# Designing a minibinder against an Asp23/Gls24 family protein

The target is an Asp23/Gls24 family envelope stress response protein, or possibly one domain of it. The site is an exposed β-strand near its C-terminus, together with a neighbouring helix and nearby strands and loops.

Target sequence: MSAKVTNQYGNIEIDNQVIAQVVYRAAMESYGLVGLAYKSKGIVELLKGENATKGVRVEEVEEDAIAIELYVIIQYGTNISTVANNIIDRVKYVVEKMTGVRVTRIDINVQGIRVK

Starting 84-residue minibinder: SNYDIKVEVEIKGTKLIITLESGKKVVYELPPALFDEDGDIKDIDILIFFDRDENGDLIIRIEYVFKKGDEDKLIFLKEISVNQ

Predicted structure:
Amino acid sequence: MSAKVTNQYGNIEIDNQVIAQVVYRAAMESYGLVGLAYKSKGIVELLKGENATKGVRVEEVEEDAIAIELYVIIQYGTNISTVANNIIDRVKYVVEKMTGVRVTRIDINVQGIRVK
Amino acid sequence: SNYDIKVEVEIKGTKLIITLESGKKVVYELPPALFDEDGDIKDIDILIFFDRDENGDLIIRIEYVFKKGDEDKLIFLKEISVNQ
Repeated sequence: MSAKVTNQYGNIEIDNQVIAQVVYRAAMESYGLVGLAYKSKGIVELLKGENATKGVRVEEVEEDAIAIELYVIIQYGTNISTVANNIIDRVKYVVEKMTGVRVTRIDINVQGIRVK
Repeated sequence: SNYDIKVEVEIKGTKLIITLESGKKVVYELPPALFDEDGDIKDIDILIFFDRDENGDLIIRIEYVFKKGDEDKLIFLKEISVNQ
């Protein structure tokens, strides 16, 4: 699946997996985010390494617009709403700046808490 | 943009206290072996995951992760089903 950017030279398609990588890297800059989560075979897991982008869902809303869902593990003792809002702000800014694709919605789904 | 916070988590003494959106509290006694002589959690991670079953009931899964050598090692898994 891909998002499209139209300019004077035509359409440019950006793979949703590339967008997911940008999202993941931007999100991990936020204090209090431990990592992303994914439900595999009925079990939610904290993702590591090359699987980290599985915690990012990118939905094409319009030709040049996407919605993003993030599944996150938050550090115990942090303010969850502040962490979530910082992730939203950072991800929206970085994705729009780097890809030119509009981000219409970012949903943060808190899937767990890490203590220590 | 939006976020979804379903629960709040607190550790008080050896108790893990999870407060649901409804205000209901789930209390789970953490194994005493996880704590040192000063009452602090040893050098381990406690991972708490939130999920829902097909009826919409909250499932809380707790994993204890020890670091041994250069890998994390899962030691114990507890699952609590909560009818909200």

Every structure here is a computed model, and every outcome is a prediction drawn from such models, not a measurement. Mutations are always in the binder, and each mutant is made from, and compared with, the best design so far.

## 1. Positions 42, 48 and 50

What does Lys42→Met/Ile48→Ser/Phe50→Leu do to the starting design? It brings a large predicted loss and is dropped. Loop residue Lys42 only grazes the target, but Ile48 and Phe50 in strand 5 pair their backbones with target Ile113 and Gln111, and Phe50 also lies against target Gln111, Gly112 and Ile113. The mutant cannot be placed reliably on the target. Shrinking these hydrophobic side chains may undermine the pairing, though the mutations cannot be judged separately.

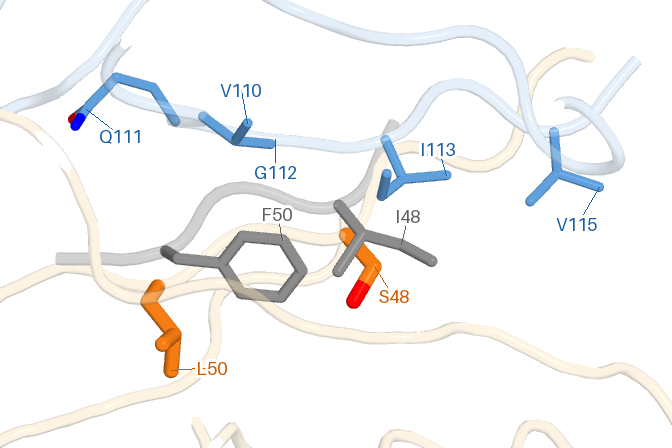
Ile48→Ser/Phe50→Leu laid onto the earlier design's pose near target Gln111, Gly112 and Ile113, with old side chains gray, new ones orange and target residues blue. Throughout, dashed lines are the polar contacts of just the one model drawn; a bond that most other predictions lack is treated as absent in the text.

## 2. Positions 5 and 47

How does Ile5→Val/Leu47→Tyr compare? It ranks about the same and is not kept. In its loop, Val5 still meets target Ile80 but trades target Ser81 for Val110. On strand 5, Tyr47 stays against target Arg114 and also reaches target Leu46. These new contacts bring no net advantage.

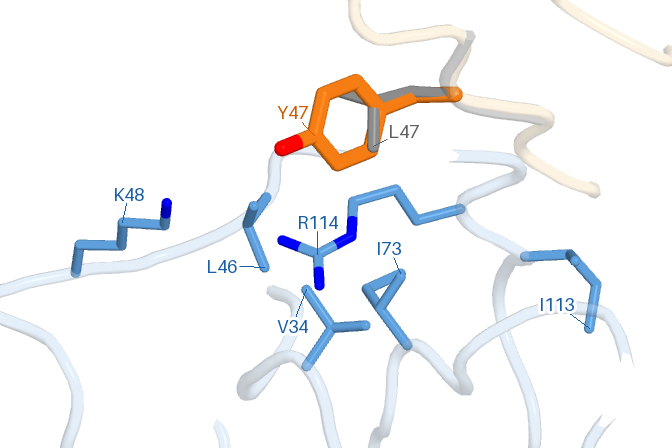
Leu47→Tyr with target Leu46 and Arg114.

## 3. Position 46

What follows from Ile46→Leu in strand 5? Predicted affinity increases, and this becomes the best design so far. Both residues pair with the backbone of target Val115 and rest against it. The new contacts are elsewhere: binder Tyr3 reaches target Ile80, and binder Asp4 and Ile5 engage target Val110. Leucine's different branching may let the whole binder settle better.

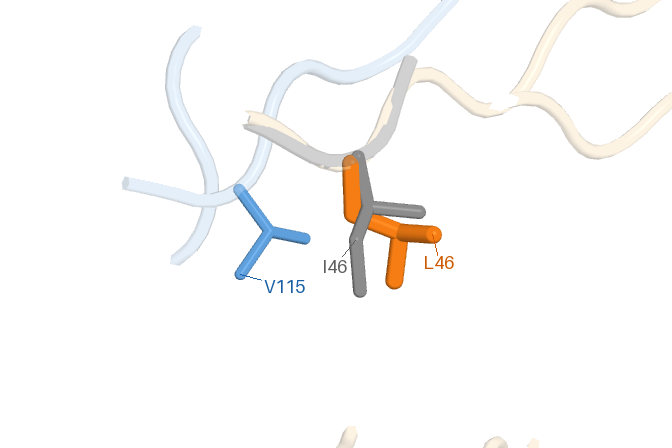
Ile46→Leu beside target Val115.

## 4. Position 51

How does Asp51→Pro fare? It is expected to be a weaker binder and is set aside. Asp51, in strand 5, forms a salt bridge with target Lys39, whereas proline makes no lasting contact. Neighbouring Phe50 also loses its packing against target Gln111. Both the missing charge and proline's poor fit in a strand could contribute.

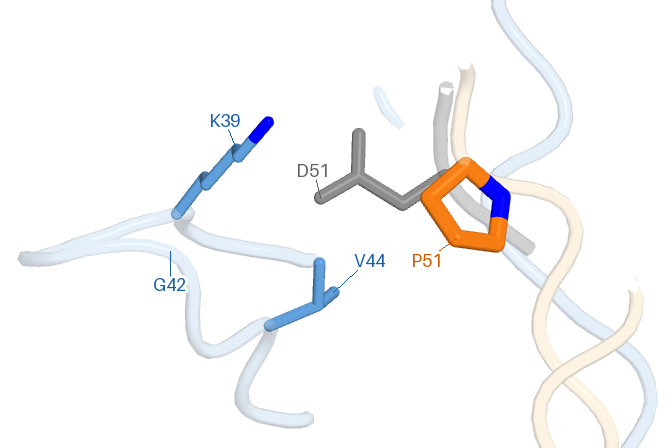
Asp51→Pro with target Lys39, Gly42 and Val44.

## 5. Position 44

What is the effect of Ile44→Leu, in a loop? The mutant ranks worse and is dropped. Either residue merely brushes target Lys116, so local contacts do not explain this. The effect may be indirect, since binder Tyr3 loses target Ile80 and binder Asp72 loses its salt bridge to target Lys48.

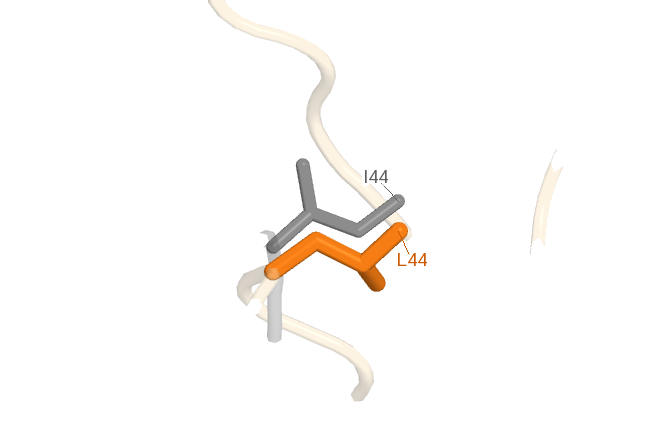
Ile44→Leu, with no target residue near enough to draw.

## 6. Position 48

What happens with Ile48→Gln? Predicted affinity decreases sharply, and isoleucine stays. Ile48 pairs its backbone with target Ile113, but with glutamine the model finds no dependable binding arrangement. As with the earlier serine, a polar side chain probably suits neither the hydrophobic surroundings of target Ile113 and Val115 nor the strand that must pair there.

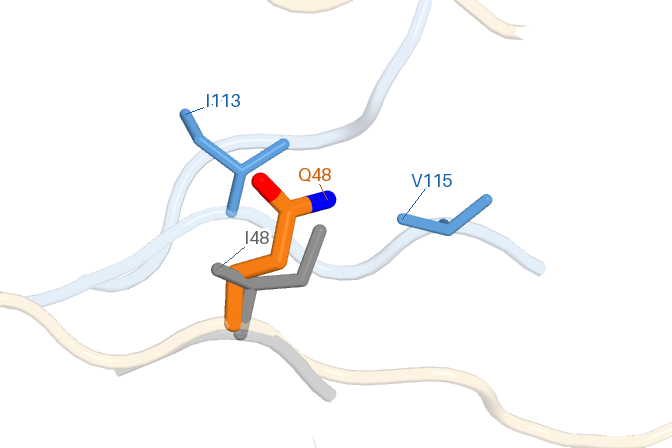
Ile48→Gln near target Ile113 and Val115.

## 7. Position 48

And Ile48→Val? This is a predicted loss, milder than with glutamine, and is not kept. Valine preserves the backbone pairing with target Ile113, so the contacts show no clear cause. It is hydrophobic and branched like isoleucine but one carbon smaller, which suggests that filling the space matters too.

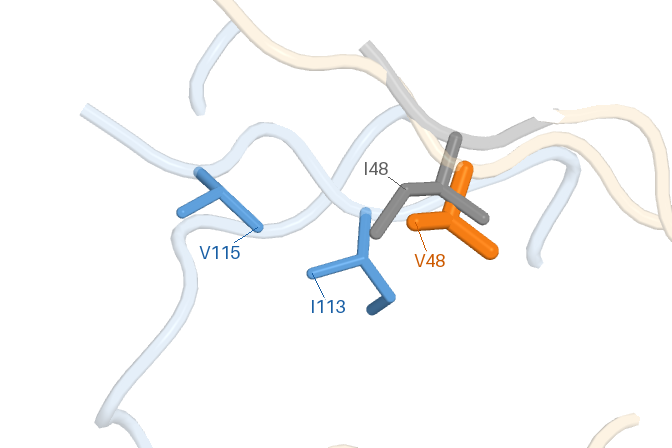
Ile48→Val near target Ile113 and Val115.

## 8. Positions 4, 5 and 41

Where does Asp4→His/Ile5→Phe/Ile41→Leu rank? It ranks better, and all three mutations are carried forward. In strand 1, Asp4 pairs with target Ile108, touches target Asn109 and hydrogen-bonds to the backbone of target Val110; His4 pairs backbone to backbone with both Ile108 and Val110. Phe5 keeps the contact with target Val110, while loop residue 41 gives up its hydrogen bond to target Lys116. More regular pairing and a larger hydrophobic side chain may help, but no mutation can be credited alone.

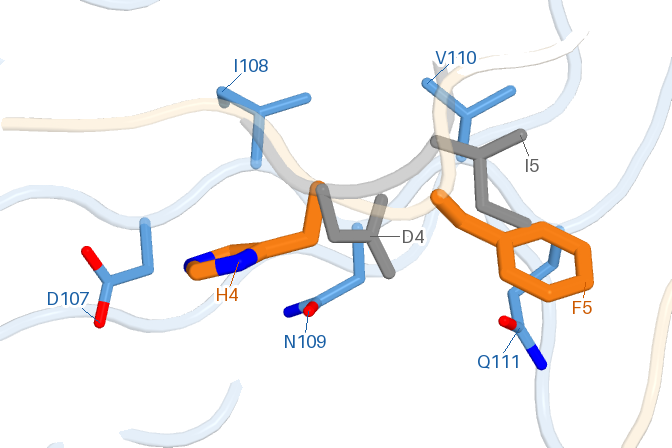
Asp4→His/Ile5→Phe along target Ile108, Asn109 and Val110.

## 9. Position 10

What does Glu10→Ala do in strand 2? The ranking is essentially unchanged, so glutamate stays. Both residues only skim target Tyr76, and the charge appears to add little to the interface.

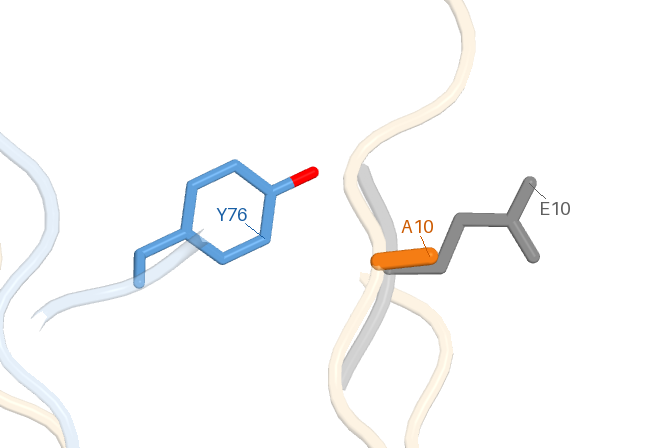
Glu10→Ala near target Tyr76.

## 10. Position 3

How does Tyr3→Phe compare? Predicted affinity holds level, and tyrosine is retained. Either ring, projecting from strand 1, lies against target Ile80, Ser81, Ala84 and Ile108. Phenylalanine adds target Val110, although binder His4 loses its pairing with that residue. The hydroxyl seems dispensable on this largely nonpolar patch.

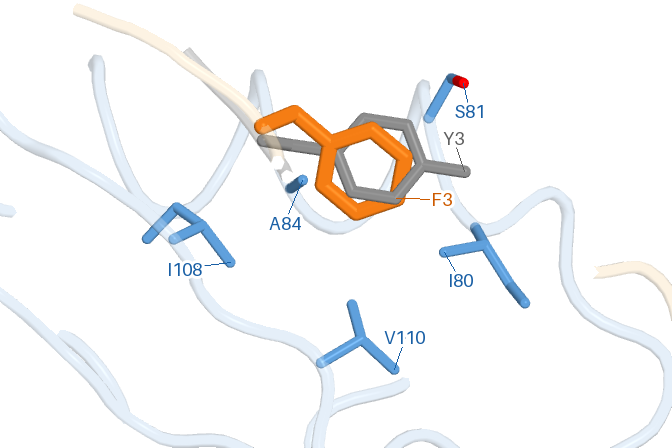
Tyr3→Phe among target Ile80, Ser81, Ala84, Ile108 and Val110.

## 11. Positions 11 and 72

What comes of Ile11→Thr/Asp72→Tyr? The mutant is expected to be a much weaker binder and is discarded. In strand 2, Thr11 keeps the backbone hydrogen bond to target Tyr76 and adds another, but loses isoleucine's contact with target Val115. In strand 7, Tyr72 touches target Leu46 and hydrogen-bonds to target Arg114, which Asp72 only grazes. Binder Asp45 loses its salt bridge to that arginine. The new hydrogen bonds may be poor compensation, though either mutation could be responsible.

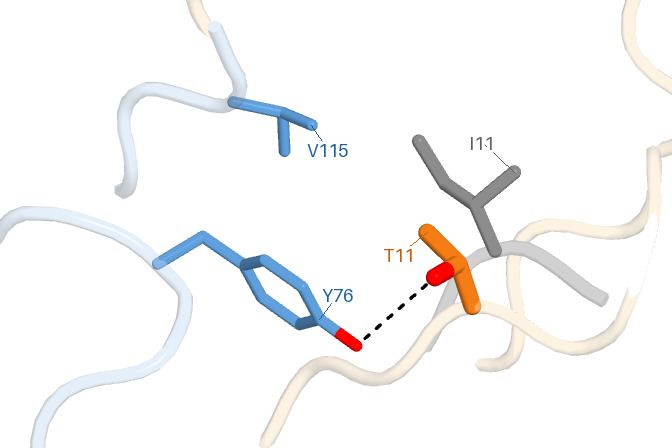
Ile11→Thr with target Tyr76 and Val115.

## 12. Position 72

What about Asp72→Asn? It gives neither a predicted gain nor a loss, and is not adopted. Aspartate's faint contacts with target Lys48 and Arg114 disappear, suggesting that its charge matters little here. The salt bridge from binder Asp45 to target Arg114 also goes, so its loss alone is unlikely to explain the previous result.

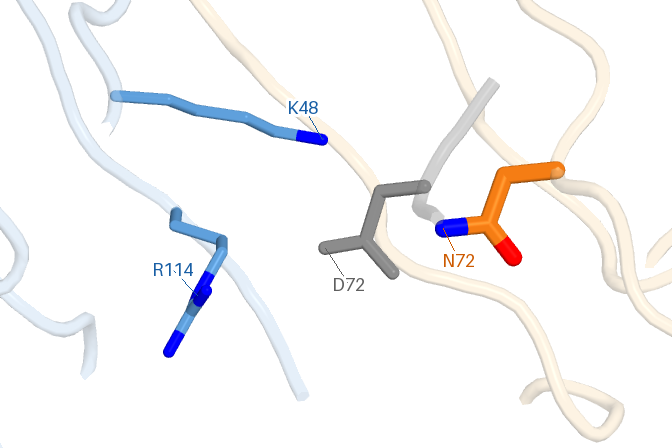
Asp72→Asn near target Lys48 and Arg114.

## 13. Position 2

How does Asn2→Gly fare in strand 1? It yields a predicted gain and becomes the best design so far. Glycine keeps the same backbone pairing with target Ile106 and Ile108, while binder Ser1 and Phe5 actually lose some packing. The contacts do not account for the gain; perhaps removing the side chain eases the strand's fit.

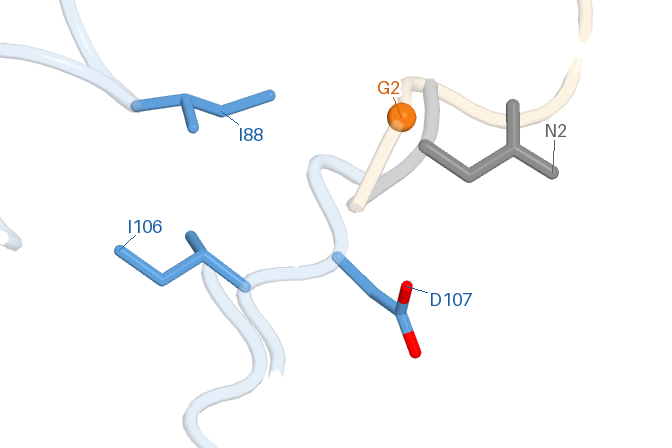
Asn2→Gly with target Ile88, Ile106 and Asp107.

## 14. Positions 6 and 11

What is the result of Lys6→Pro/Ile11→Met? The mutant is expected to be a stronger binder, and both mutations are kept. Loop position 6 has no persistent target contact before or after. Met11 retains the backbone hydrogen bond to target Tyr76 and the contact with target Val115, and now packs against Tyr76 as well. Binder Phe5 settles against target Ile80, Val110 and Ile113. Methionine's reach and a proline-stiffened loop are both plausible causes.

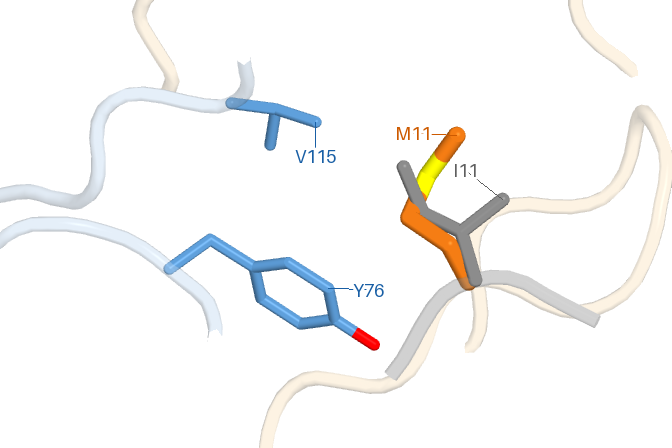
Ile11→Met with target Tyr76 and Val115.

## 15. Positions 3, 5 and 72

How does Tyr3→Phe/Phe5→Asp/Asp72→Ser compare? It ranks far worse and is dropped. Phe3 keeps tyrosine's contacts. Asp5 abandons target Ile80 and Ile113 and hardly reaches target Val110, while Ser72 loses the salt bridge that Asp72 now makes with target Arg114. Since Tyr3→Phe and removing the charge at 72 were each neutral earlier, the likeliest cause is placing a carboxylate at a hydrophobic patch.

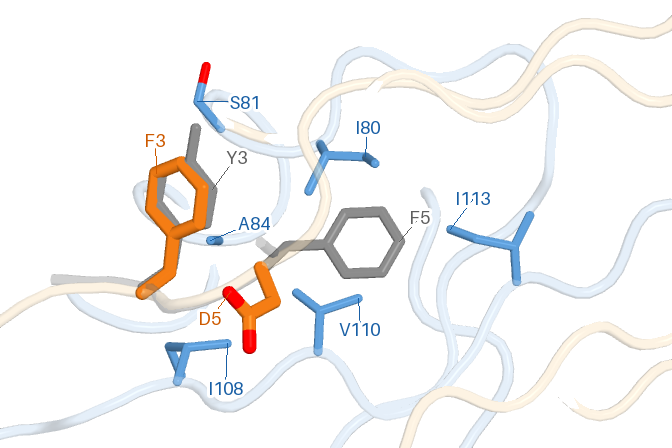
Tyr3→Phe/Phe5→Asp with target Ile80, Ile108, Val110 and Ile113.

## 16. Positions 9 and 61

What does Val9→Thr/Arg61→Gln do? Predicted affinity decreases, so neither is kept. In strand 2, residue 9 shifts from target Tyr76 to Ile113. In strand 6, Arg61 hydrogen-bonds to the backbone of target Val44, whereas the shorter glutamine only brushes target Gly42, Ile43 and Val44. The lost bond or the added polarity at position 9 could be to blame.

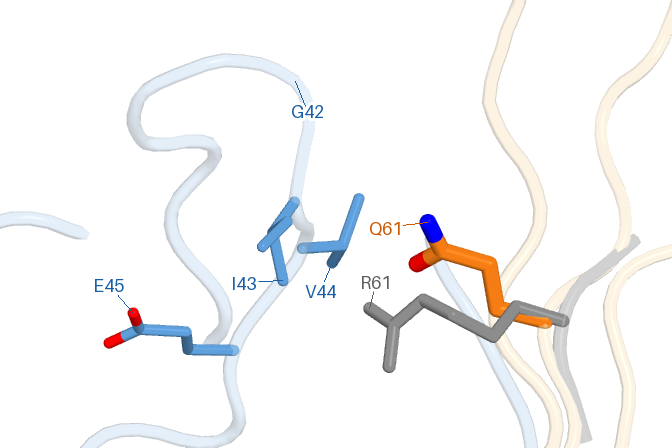
Arg61→Gln near target Gly42, Ile43 and Val44.

## 17. Positions 2 and 46

What happens with Gly2→Asn/Leu46→Ile? The predicted loss is large, and glycine and leucine stay. Asn2 pairs with target Ile108 but no longer with Ile106. Ile46 keeps its backbone pairing with target Val115 but loses the packing against it. Both mutations restore starting residues, and the result agrees with the separate gains predicted for replacing them.

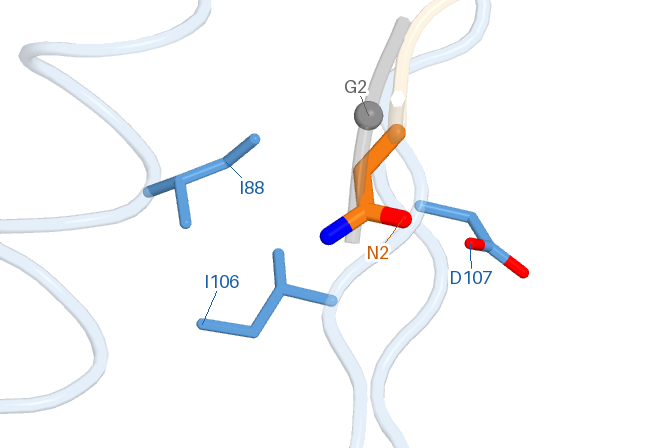
Gly2→Asn with target Ile88, Ile106 and Asp107.

## 18. Position 61

Where does Arg61→Trp rank? It ranks worse and is set aside. Tryptophan lies against target Gly42 and Val44 but lacks arginine's hydrogen bond to the Val44 backbone, and binder Asp72 loses its salt bridge to target Arg114. As with glutamine, the loss suggests that arginine's long reach to the backbone is hard to replace.

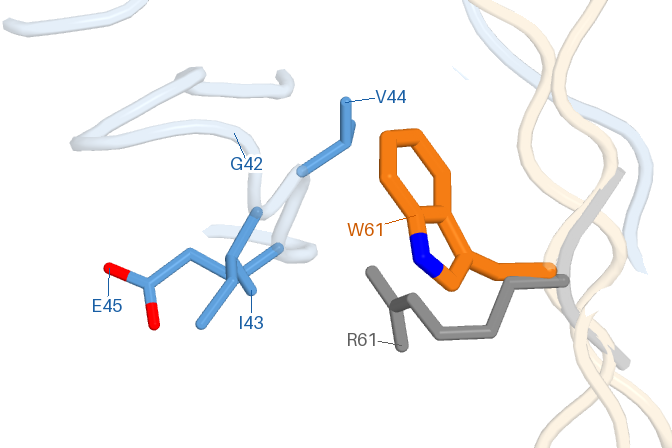
Arg61→Trp beside target Gly42, Ile43 and Val44.

## 19. Positions 5, 45 and 61

What follows from Phe5→Trp/Asp45→Ala/Arg61→Leu? Predicted affinity decreases steeply, and the mutant is discarded. Trp5 keeps phenylalanine's contacts and adds target Gly112. In strand 5, Ala45 still touches target Arg114 but loses the salt bridge and the contacts with target Val115 and Lys116. Leu61 scarcely meets target Gly42 and, like the other replacements for arginine, misses the hydrogen bond to target Val44. The lost polar contacts may add up, but tryptophan's own effect is unknown.

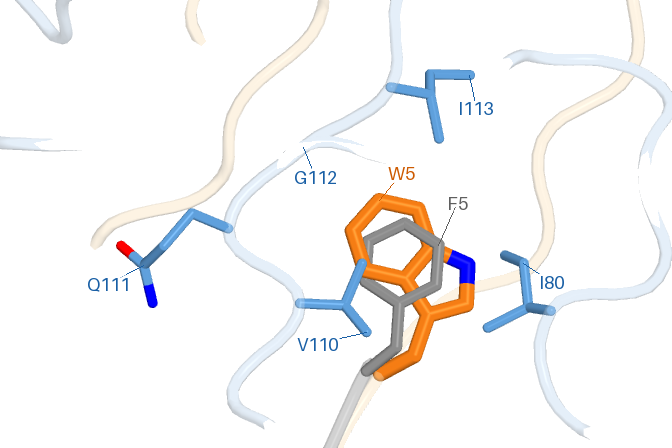
Phe5→Trp with target Ile80, Val110, Gly112 and Ile113.

## The overall best design

The best design is mutant 14, which carries Asn2→Gly/Asp4→His/Ile5→Phe/Lys6→Pro/Ile11→Met/Ile41→Leu/Ile46→Leu. It ranks far better than the start, and its interface is modelled with confidence.

Final sequence: SGYHFPVEVEMKGTKLIITLESGKKVVYELPPALFDEDGDLKDIDLLIFFDRDENGDLIIRIEYVFKKGDEDKLIFLKEISVNQ

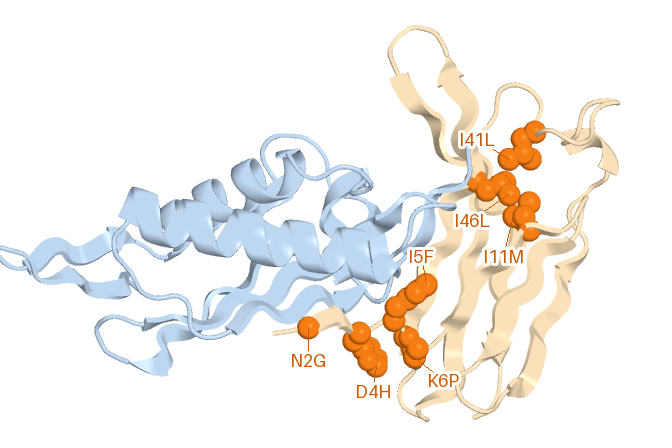
The final complex, with the target pale blue, the binder pale orange and side chains that differ from the start as orange spheres.

## What this target wants from a binder

The predictions favor backbone pairing along the target's C-terminal strand. Binder residues 2 and 4 pair with target Ile106, Ile108 and Val110, and binder residues 46, 48 and 50 pair with target Val115, Ile113 and Gln111. Glycine is preferred to asparagine at 2, leucine to isoleucine at 46, and isoleucine to valine or glutamine at 48.

Around this pairing, the models favor hydrophobic cover. Tyrosine or phenylalanine at binder position 3 suits the target helix around Ile80 and Ala84. Binder Phe5 covers target Ile80, Val110 and Ile113, and binder Met11 spans target Tyr76 and Val115, although both arrived with other mutations. Binder Phe49, never varied, lies against target Val44, Glu45 and Ile73.

The polar contacts best supported are binder Asp51 with target Lys39 and binder Arg61 with the backbone of target Val44. The evidence for binder Asp45 is less clear, and the charges at binder positions 10 and 72 appear dispensable.

The predictions argue against polar side chains at binder position 48 and probably at 5 and 11, proline at 51, leucine at 44, and trading Arg61 for bulk.